Editing an antibody against a Streptomyces CdiI immunity protein

The antibody Fv covers a patch of helices and an adjoining loop on a CdiI immunity protein domain-containing protein from an unclassified Streptomyces. This surface mixes many acidic side chains with a few arginines and hydrophobic residues.

Target sequence: MNPHVRNFFRVYLDLERGYENTGYLRPTLLSCKDSYVDLIRTGFEQIMSDTDFGPAEYEGLTDIEFPDKETLDAYLQDMYDYLFGDAPEQPMPPGQPESPDHLLHRRTPA

Starting antibody: VH: QVQLQESGPELVKPGASVKISCKASGYTFTSYSMSWVKQSNGKSLEWIGIIQPRNGRANYNQKFKGKATLTVDQASSTAYMQLNSLTSEDSAVYYCVRGNSLGFKDFYWGQGTTLTVSS VL: DIVLTQSPSSIYASLGERVTLTCKASQDLFKALNWFQQKPGKSPKTLIYRAKNLADGVPSRFSGGGSGQDYSLTISSLEFEDIGIYYCLQNFEHPYTFGGGTRLEIK

The two are predicted to dock like this:
Amino acid sequence: MNPHVRNFFRVYLDLERGYENTGYLRPTLLSCKDSYVDLIRTGFEQIMSDTDFGPAEYEGLTDIEFPDKETLDAYLQDMYDYLFGDAPEQPMPPGQPESPDHLLHRRTPA
Amino acid sequence: QVQLQESGPELVKPGASVKISCKASGYTFTSYSMSWVKQSNGKSLEWIGIIQPRNGRANYNQKFKGKATLTVDQASSTAYMQLNSLTSEDSAVYYCVRGNSLGFKDFYWGQGTTLTVSS
Amino acid sequence: DIVLTQSPSSIYASLGERVTLTCKASQDLFKALNWFQQKPGKSPKTLIYRAKNLADGVPSRFSGGGSGQDYSLTISSLEFEDIGIYYCLQNFEHPYTFGGGTRLEIK
Repeated sequence: MNPHVRNFFRVYLDLERGYENTGYLRPTLLSCKDSYVDLIRTGFEQIMSDTDFGPAEYEGLTDIEFPDKETLDAYLQDMYDYLFGDAPEQPMPPGQPESPDHLLHRRTPA
Repeated sequence: QVQLQESGPELVKPGASVKISCKASGYTFTSYSMSWVKQSNGKSLEWIGIIQPRNGRANYNQKFKGKATLTVDQASSTAYMQLNSLTSEDSAVYYCVRGNSLGFKDFYWGQGTTLTVSS
Repeated sequence: DIVLTQSPSSIYASLGERVTLTCKASQDLFKALNWFQQKPGKSPKTLIYRAKNLADGVPSRFSGGGSGQDYSLTISSLEFEDIGIYYCLQNFEHPYTFGGGTRLEIK
């Protein structure tokens, strides 16, 4: 897995930030160097084609629970379309954000 | 090769509705957004709205909310735009445009559909 | 909405001349700025995407540049086929918006 996209998930798509309704994630990414943007795009494409990347792997990075791979893949596709395509709105993960204290506990390795 | 084929020219009366089609080929239809653009007086370009064929979700320029309705048919790889309550101000050339992936791919334009609204 | 101001509105130039068109945005576009050419009677054609990237089949005499709010399109040596109207488009945020166009004529 691309370490740049792994870090991107941990920093920008985690439990605290993945539910933010700001619309600034795409502008923030675009303010980075083109080479970094390309690495994140390529990393998304690789993950979205990975049959073994599922809710458990995603929760390990972000502390966000998805009910199944189909729902996760749809969210990842919607995020790709927002960040790298023409989709006007940042997608939201299922459920509701939890307190910061839950973030620390959910990041414990299995 | 990417190709967008729009329906032919329309001559309609004020108050009517029209539905313009855009048939896509040469790429995976559900992988790219489809936008619609109005060109008035052979010059002025305005972005009407955008639809994602994968899920059918559309977003509109506020100016065209209520005027335009965007839909898709995945089975035929065709996008549609319906324009309602037509007036002479709706007379224009309308383009379908396959969106780009944040500048990693080109925009591709249909050939345009001329709409004339005349009493 | 993001306003794109193209200048000049018209260019009258000689064959072989270097021509530069500008597009000024009302805010930072982070290079989400594209250039299109429309020849008479034709649909628009992409020249430049993401500020500087040449679209497929576009002659190398075309180049794009700029960042932030200020972008440019340069034709290094004007040719007769370059007559038409040139538009910039921002795809940074919705609604996407166009500049008013620059008409290029040959002297």

Nothing here is measured: the structures are computed, and each effect comes from comparing modelled interfaces. HC and LC mark the antibody's heavy and light chains, numbered sequentially along each, and unmarked residues belong to the target. Each mutant is built on and compared with the current lead, initially the starting antibody.

What does HC p.Ile50Arg/p.Gln52Leu/p.Asn100Asp do? HC Ile50 rests against Asp86, while the other two only graze that loop.

Prediction: Predicted affinity falls sharply, and no reliable pose emerges. An added carboxylate near Asp86 and a long arginine in a snug space are both plausible causes.

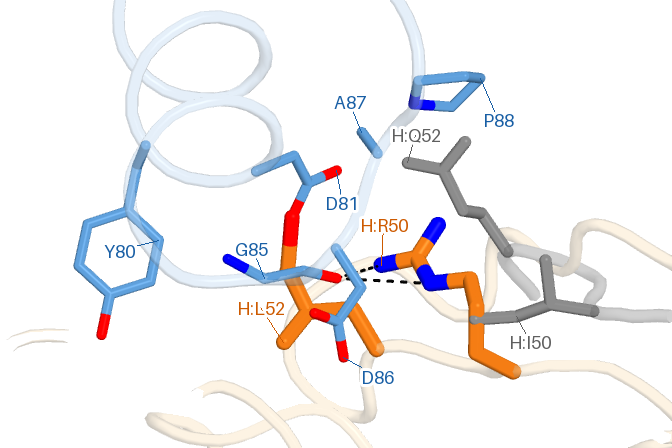
HC p.Ile50Arg/p.Gln52Leu near Asp81, Asp86 and Pro88, with old side chains gray, new ones orange and target residues blue. Each close-up shows one of several predicted models, with close polar atoms joined by dashes; the text goes by what most predictions agree on, which may be fewer bonds.

How does HC p.Ser33Thr with LC p.Arg50Lys/p.Tyr96Glu fare? HC Ser33 and LC Tyr96 hydrogen-bond to Asp86, and LC Arg50 forms salt bridges with Asp34 and Asp38.

Prediction: This is a much poorer predicted binder, with no dependable placement. Glutamate replaces a hydrogen-bond donor and may repel Asp86.

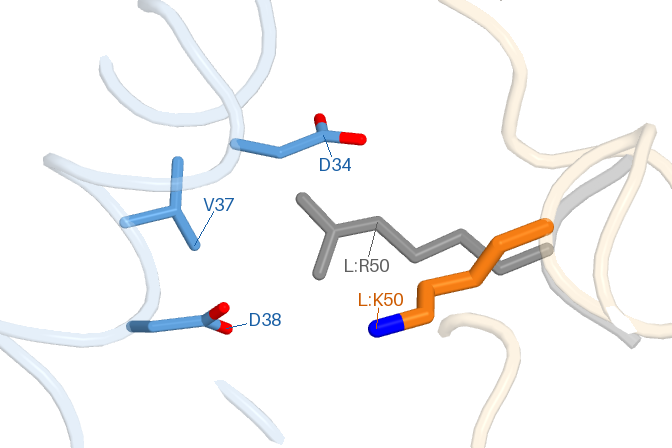
LC p.Arg50Lys overlaid on the current lead's pose, beside Asp34, Val37 and Asp38.

What about HC p.Ser33Arg with LC p.Phe30Pro? The serine bonds to Asp86, and the phenylalanine brushes Leu30 and Ser31.

Prediction: Predicted binding is reduced, and the pose is uncertain. Arginine may be too large here despite its complementary charge, or proline may distort LC CDR1.

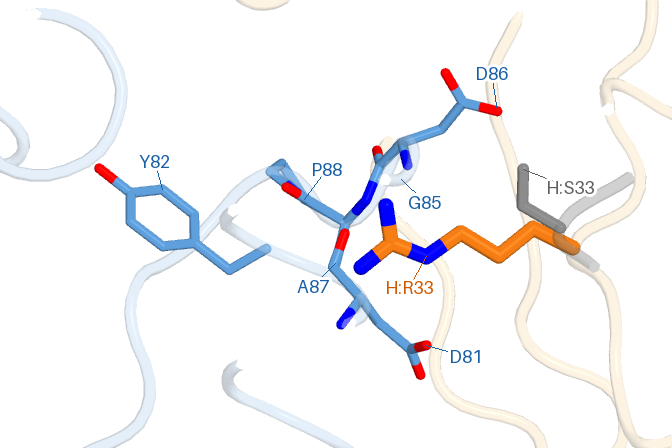
HC p.Ser33Arg overlaid on the current lead's pose, near Asp81 and Asp86.

What follows from HC p.Arg54Gly/p.Leu102Phe with LC p.Asn91Tyr? HC Arg54 pairs with Asp78 and Asp81, HC Leu102 lies against Leu30 and Phe84, and the LC Asn91 backbone bonds to Arg26.

Prediction: The mutant is predicted to destabilize the complex greatly. No trustworthy pose remains, but glycine cannot make the salt bridges, and the new rings may crowd the interface.

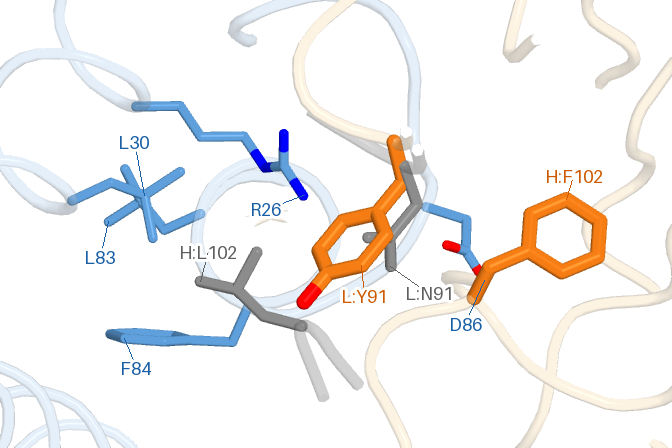
HC p.Leu102Phe and LC p.Asn91Tyr overlaid on the current lead's pose, near Arg26, Leu30 and Phe84.

How does HC p.Ser101Arg/p.Phe104Tyr in CDR3 compare? The serine bonds to the Phe84 backbone, and the phenylalanine contacts Asp38 and Arg41.

Prediction: Predicted binding is improved, making this the current lead. HC Arg101 lies against Tyr80, and HC Tyr104 against Arg41. Arginine's longer reach and a more polar ring may suit this charged surface, though their contributions cannot be separated.

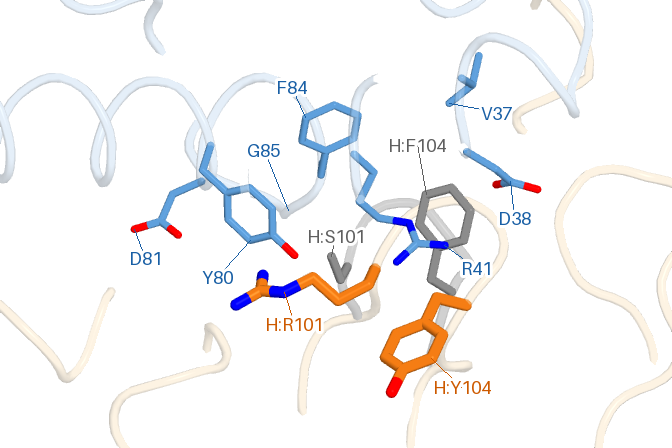
HC p.Ser101Arg/p.Phe104Tyr with Asp38, Arg41, Tyr80 and Phe84.

What happens with HC p.Tyr104Leu and LC p.Tyr96Arg? These tyrosines meet Arg41 and Asp86, respectively.

Prediction: Predicted affinity falls steeply. LC Arg96 forms a salt bridge with Asp86, but HC Leu104 hardly reaches the target, and LC Arg50 loses contact with Val37. The new charge pair apparently cannot make up for two lost rings.

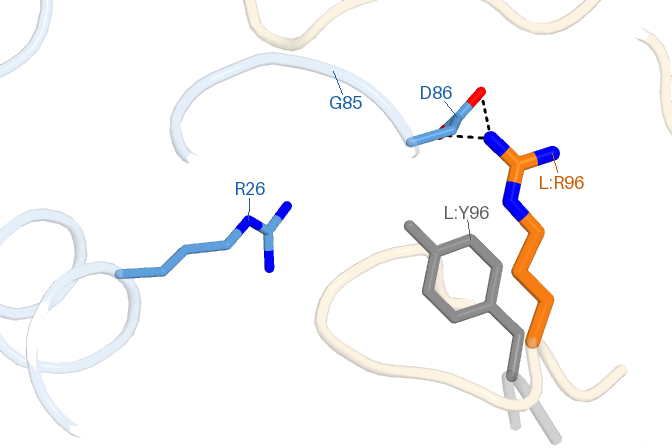
LC p.Tyr96Arg beside Arg26, Gly85 and Asp86.

Where does HC p.Asn55Ala with LC p.Lys31Glu/p.Tyr96Val leave the design? HC Asn55 skims Asp78, LC Lys31 pairs with Asp34, and LC Tyr96 bonds to Asp86.

Prediction: Predicted binding is greatly reduced, without a settled pose. The charge reversal probably repels Asp34, and valine has no hydroxyl for Asp86.

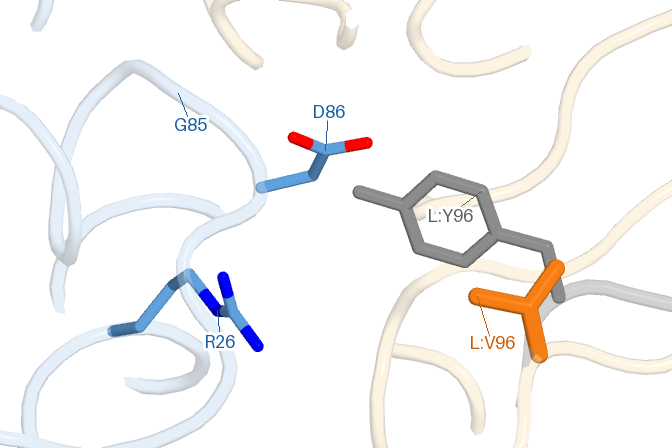
LC p.Tyr96Val near Arg26, Gly85 and Asp86.

What do the histidines of HC p.Arg54His/p.Gly99His do? The arginine contacts Gln77, Asp78 and Asp81, while the glycine sits just within reach of Asp86.

Prediction: A far poorer predicted binder results, and its placement is unreliable. Histidine, being shorter and mostly neutral, may be a weak substitute for arginine, and it may not fit where glycine was.

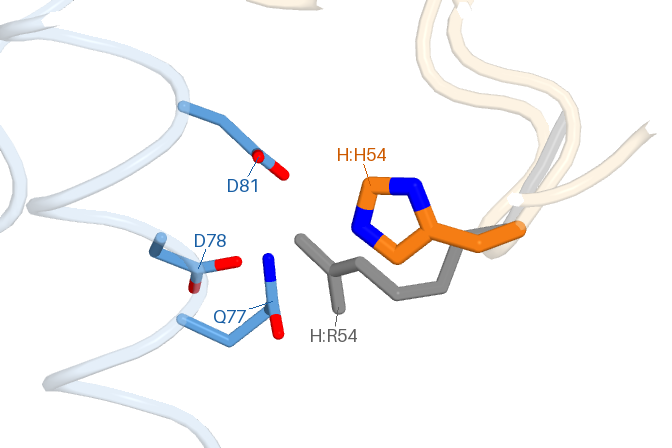
HC p.Arg54His overlaid on the current lead's pose, with Gln77, Asp78 and Asp81.

How about HC p.Tyr104Phe with LC p.Phe92Leu? The tyrosine leans on Arg41, and the phenylalanine covers Pro27 and Leu30.

Prediction: Predicted affinity falls. HC Phe104 only grazes Glu45. LC Leu92 keeps Pro27 and makes a backbone bond to Arg26, but loses Leu30, while LC Arg50 leaves Val37. Thinner packing may be responsible.

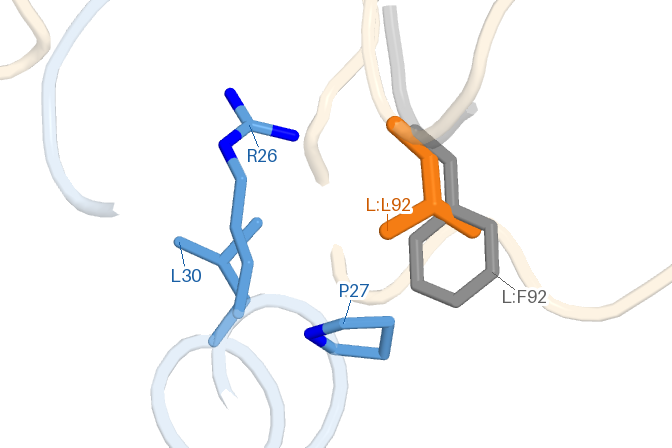
LC p.Phe92Leu with Arg26, Pro27 and Leu30.

What is the effect of HC p.Gln52Ile/p.Asn100Gln? HC Gln52 now touches Ala87, and the HC Asn100 backbone bonds to Asp86.

Prediction: The pair is predicted to stabilize the complex and becomes the current lead. Both contacts persist, while HC Leu102 loses Leu30 and LC Arg50 loses Val37. Isoleucine may suit the nonpolar Ala87, but the contacts do not explain the gain.

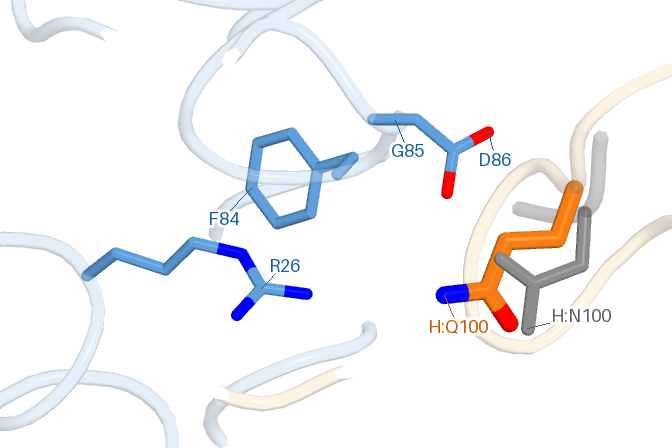
HC p.Asn100Gln near Phe84, Gly85 and Asp86.

How does LC p.Phe30Thr/p.Arg50Tyr perform? The phenylalanine touches Ser31, and the arginine pairs with Asp34 and bonds to the backbone of Leu30 and Cys32.

Prediction: Predicted binding is reduced by a wide margin. LC Thr30 contacts Leu30, and LC Tyr50 keeps only the Leu30 backbone bond. Losing the positive charge beside Asp34 is a likely cost.

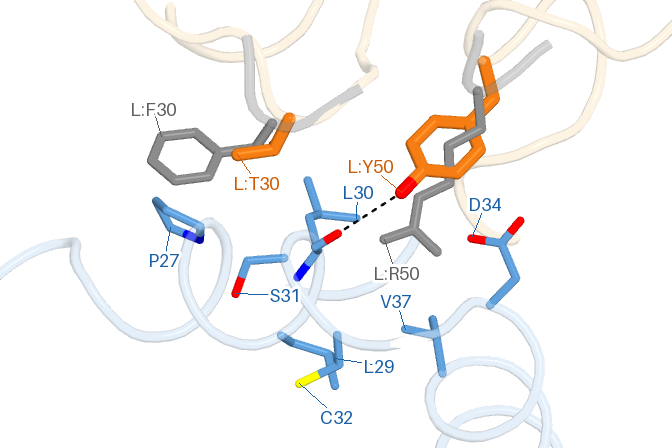
LC p.Phe30Thr/p.Arg50Tyr around Leu30, Ser31, Cys32 and Asp34.

What comes of LC p.His94Lys/p.Tyr96Thr? The histidine bonds to the Asp86 backbone and touches Pro88, while the tyrosine bonds to the Asp86 side chain.

Prediction: These edits are predicted to destabilize the complex severely, leaving no credible pose. Threonine's hydroxyl probably falls short of Asp86, and lysine offers Pro88 no ring.

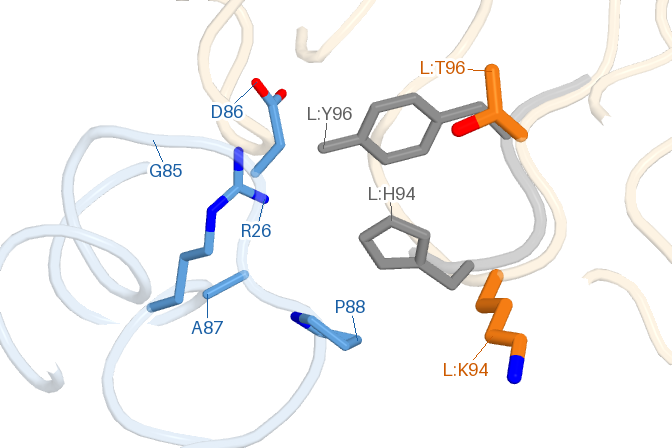
LC p.His94Lys/p.Tyr96Thr overlaid on the current lead's pose, near Asp86 and Pro88.

What does HC p.Arg54Tyr/p.Phe107Leu with LC p.Tyr96Asn bring? HC Arg54 pairs with Asp78 and Asp81, HC Phe107 brushes Asp86, and LC Tyr96 bonds to it.

Prediction: Predicted affinity falls a long way, and the pose is again doubtful. Tyrosine lacks arginine's charge, and asparagine lacks tyrosine's reach, so both sites may suffer.

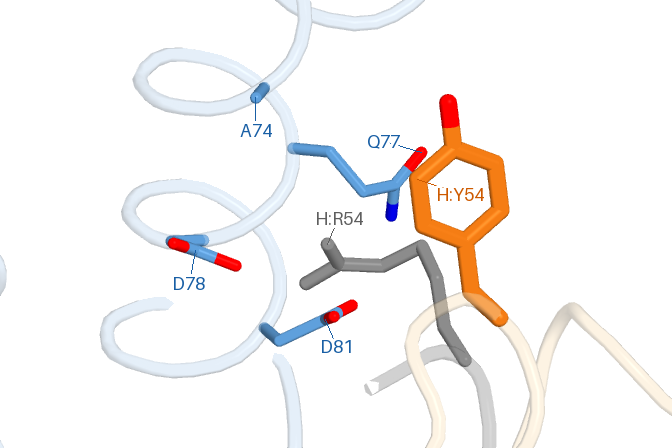
HC p.Arg54Tyr beside Gln77, Asp78 and Asp81.

And HC p.Ser33Glu/p.Leu102Tyr with LC p.Phe92Tyr? HC Ser33 bonds to Asp86, HC Leu102 meets Phe84 and Arg41, and LC Phe92 meets Arg26 and Pro27.

Prediction: This mutant is a much poorer predicted binder. HC Tyr102 adds contacts with Leu30, Asp34 and Val37, HC Arg101 pairs with Asp81, and LC Tyr92 keeps the old contacts. However, HC Glu33 sits close to Asp81 and Asp86, and that repulsion may outweigh the additions.

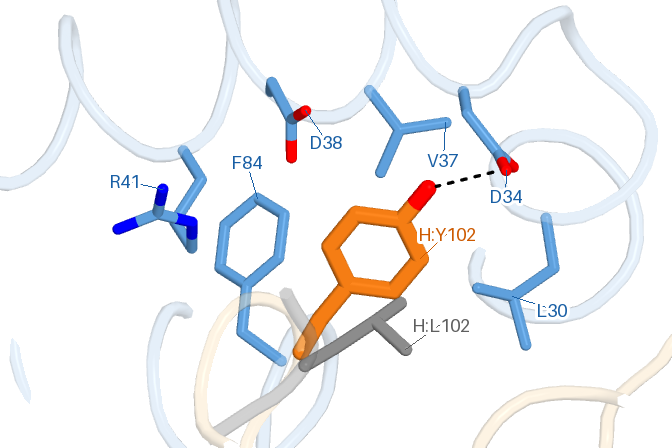
HC p.Leu102Tyr among Leu30, Asp34, Val37, Arg41 and Phe84.

What changes with HC p.Gly103Pro/p.Lys105Glu and LC p.Phe30Tyr? The glycine skims Asp38 and Arg41, the lysine has no lasting target contact, and the phenylalanine touches Ser31.

Prediction: Predicted affinity rises, giving a new current lead. HC Pro103 nestles against Asp34, Val37 and Asp38, LC Tyr30 meets Leu30, and HC Glu105 stays clear of the target. HC Arg101 shifts from Tyr80 to Arg41 despite their like charges. Proline may fill a gap and stiffen CDR3, although no mutant tests it alone.

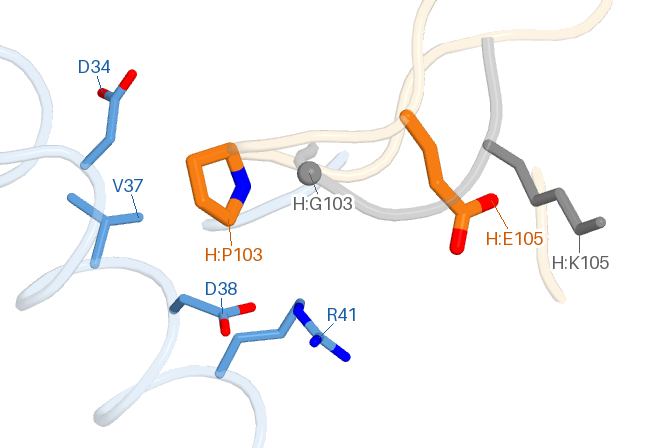
HC p.Gly103Pro/p.Lys105Glu near Asp34, Val37, Asp38 and Arg41.

How does HC p.Tyr104Phe with LC p.Arg50Lys/p.Phe92Ile turn out? HC Tyr104 now lies on Asp34 and Asp38, LC Arg50 holds Asp34 and the Leu30 backbone, and LC Phe92 covers Pro27 and Leu30.

Prediction: Predicted binding is reduced. HC Phe104 loses steady contact, LC Lys50 keeps only the salt bridge, and LC Ile92 keeps only Pro27. Small losses probably add up across these conservative edits.

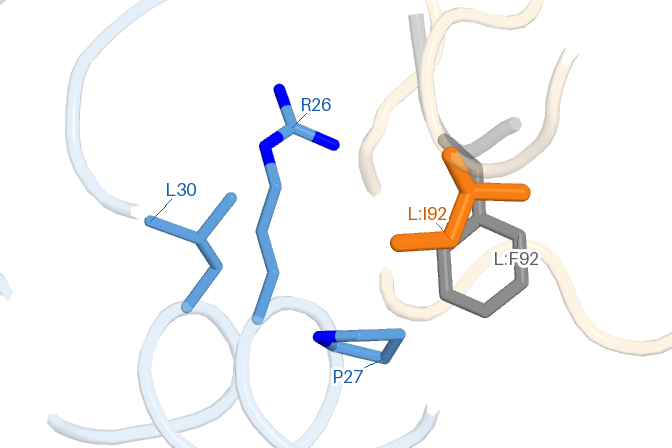
LC p.Phe92Ile with Arg26, Pro27 and Leu30.

What results from HC p.Asn59Trp/p.Asp106Pro with LC p.Asn53Lys? HC Asn59 touches Pro88, HC Asp106 makes no steady contact, and LC Asn53 hydrogen-bonds to Asp34.

Prediction: This is a better predicted binder and becomes the current lead. HC Trp59 rests on Pro88, LC Lys53 forms a salt bridge with Asp34, and HC Pro106 stays off the target. Elsewhere, HC Arg57 pairs with Glu89, and HC Gln100 bonds to the backbone of Phe84 and Gly85. A broad ring against proline and a more positive binder may both help.

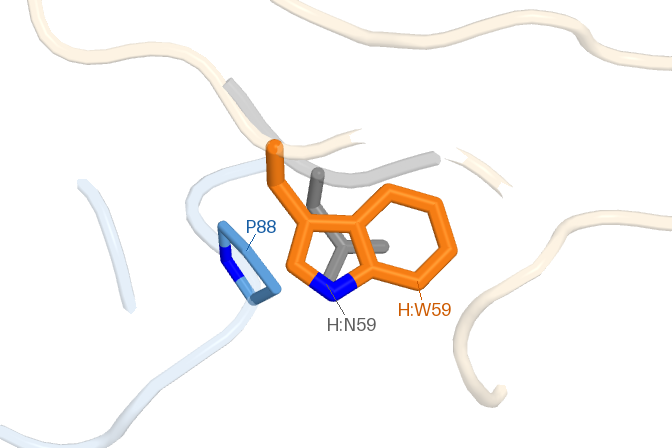
HC p.Asn59Trp against Pro88.

That mutant is the best overall, a far better predicted binder than the start, with a confidently modelled interface. It carries HC p.Gln52Ile/p.Asn59Trp/p.Asn100Gln/p.Ser101Arg/p.Gly103Pro/p.Phe104Tyr/p.Lys105Glu/p.Asp106Pro and LC p.Phe30Tyr/p.Asn53Lys.

Final sequence: VH: QVQLQESGPELVKPGASVKISCKASGYTFTSYSMSWVKQSNGKSLEWIGIIIPRNGRAWYNQKFKGKATLTVDQASSTAYMQLNSLTSEDSAVYYCVRGQRLPYEPFYWGQGTTLTVSS VL: DIVLTQSPSSIYASLGERVTLTCKASQDLYKALNWFQQKPGKSPKTLIYRAKKLADGVPSRFSGGGSGQDYSLTISSLEFEDIGIYYCLQNFEHPYTFGGGTRLEIK

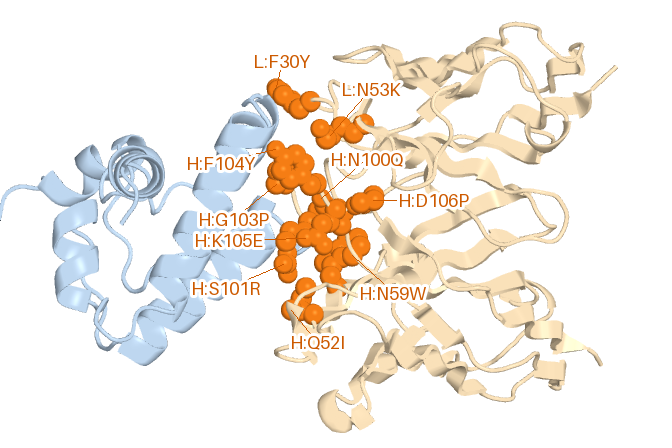
The final complex, with the target pale blue, the binder pale orange and changed side chains as orange spheres.

What does this target want from a binder? Since every mutant combines edits, each preference is an inference. The predictions favor neutral hydrogen-bonding groups around Asp86: a small HC Ser33, HC Gln100, and the rings of LC His94 and LC Tyr96. They favor positive side chains facing the other acids, with LC Arg50 and LC Lys53 at Asp34 and HC Arg57 at Glu89. HC Arg54 also seems worth keeping, although it ends up touching only Gln77.

For packing, the predictions favor HC Leu102 and LC Phe92 over Leu30, Phe84 and Pro27, with HC Ile52 on Ala87 and HC Trp59 on Pro88. In HC CDR3, long Arg101 reaches Tyr80, while compact Pro103 and the polar ring of Tyr104 lie along the helix bearing Asp34 and Asp38. The predictions argue against placing acids beside Asp34 or Asp86, swapping LC Phe92 for an aliphatic residue, or replacing HC Ser33, HC Arg54, LC Arg50 or LC Tyr96, since every mutant that does so fares worse.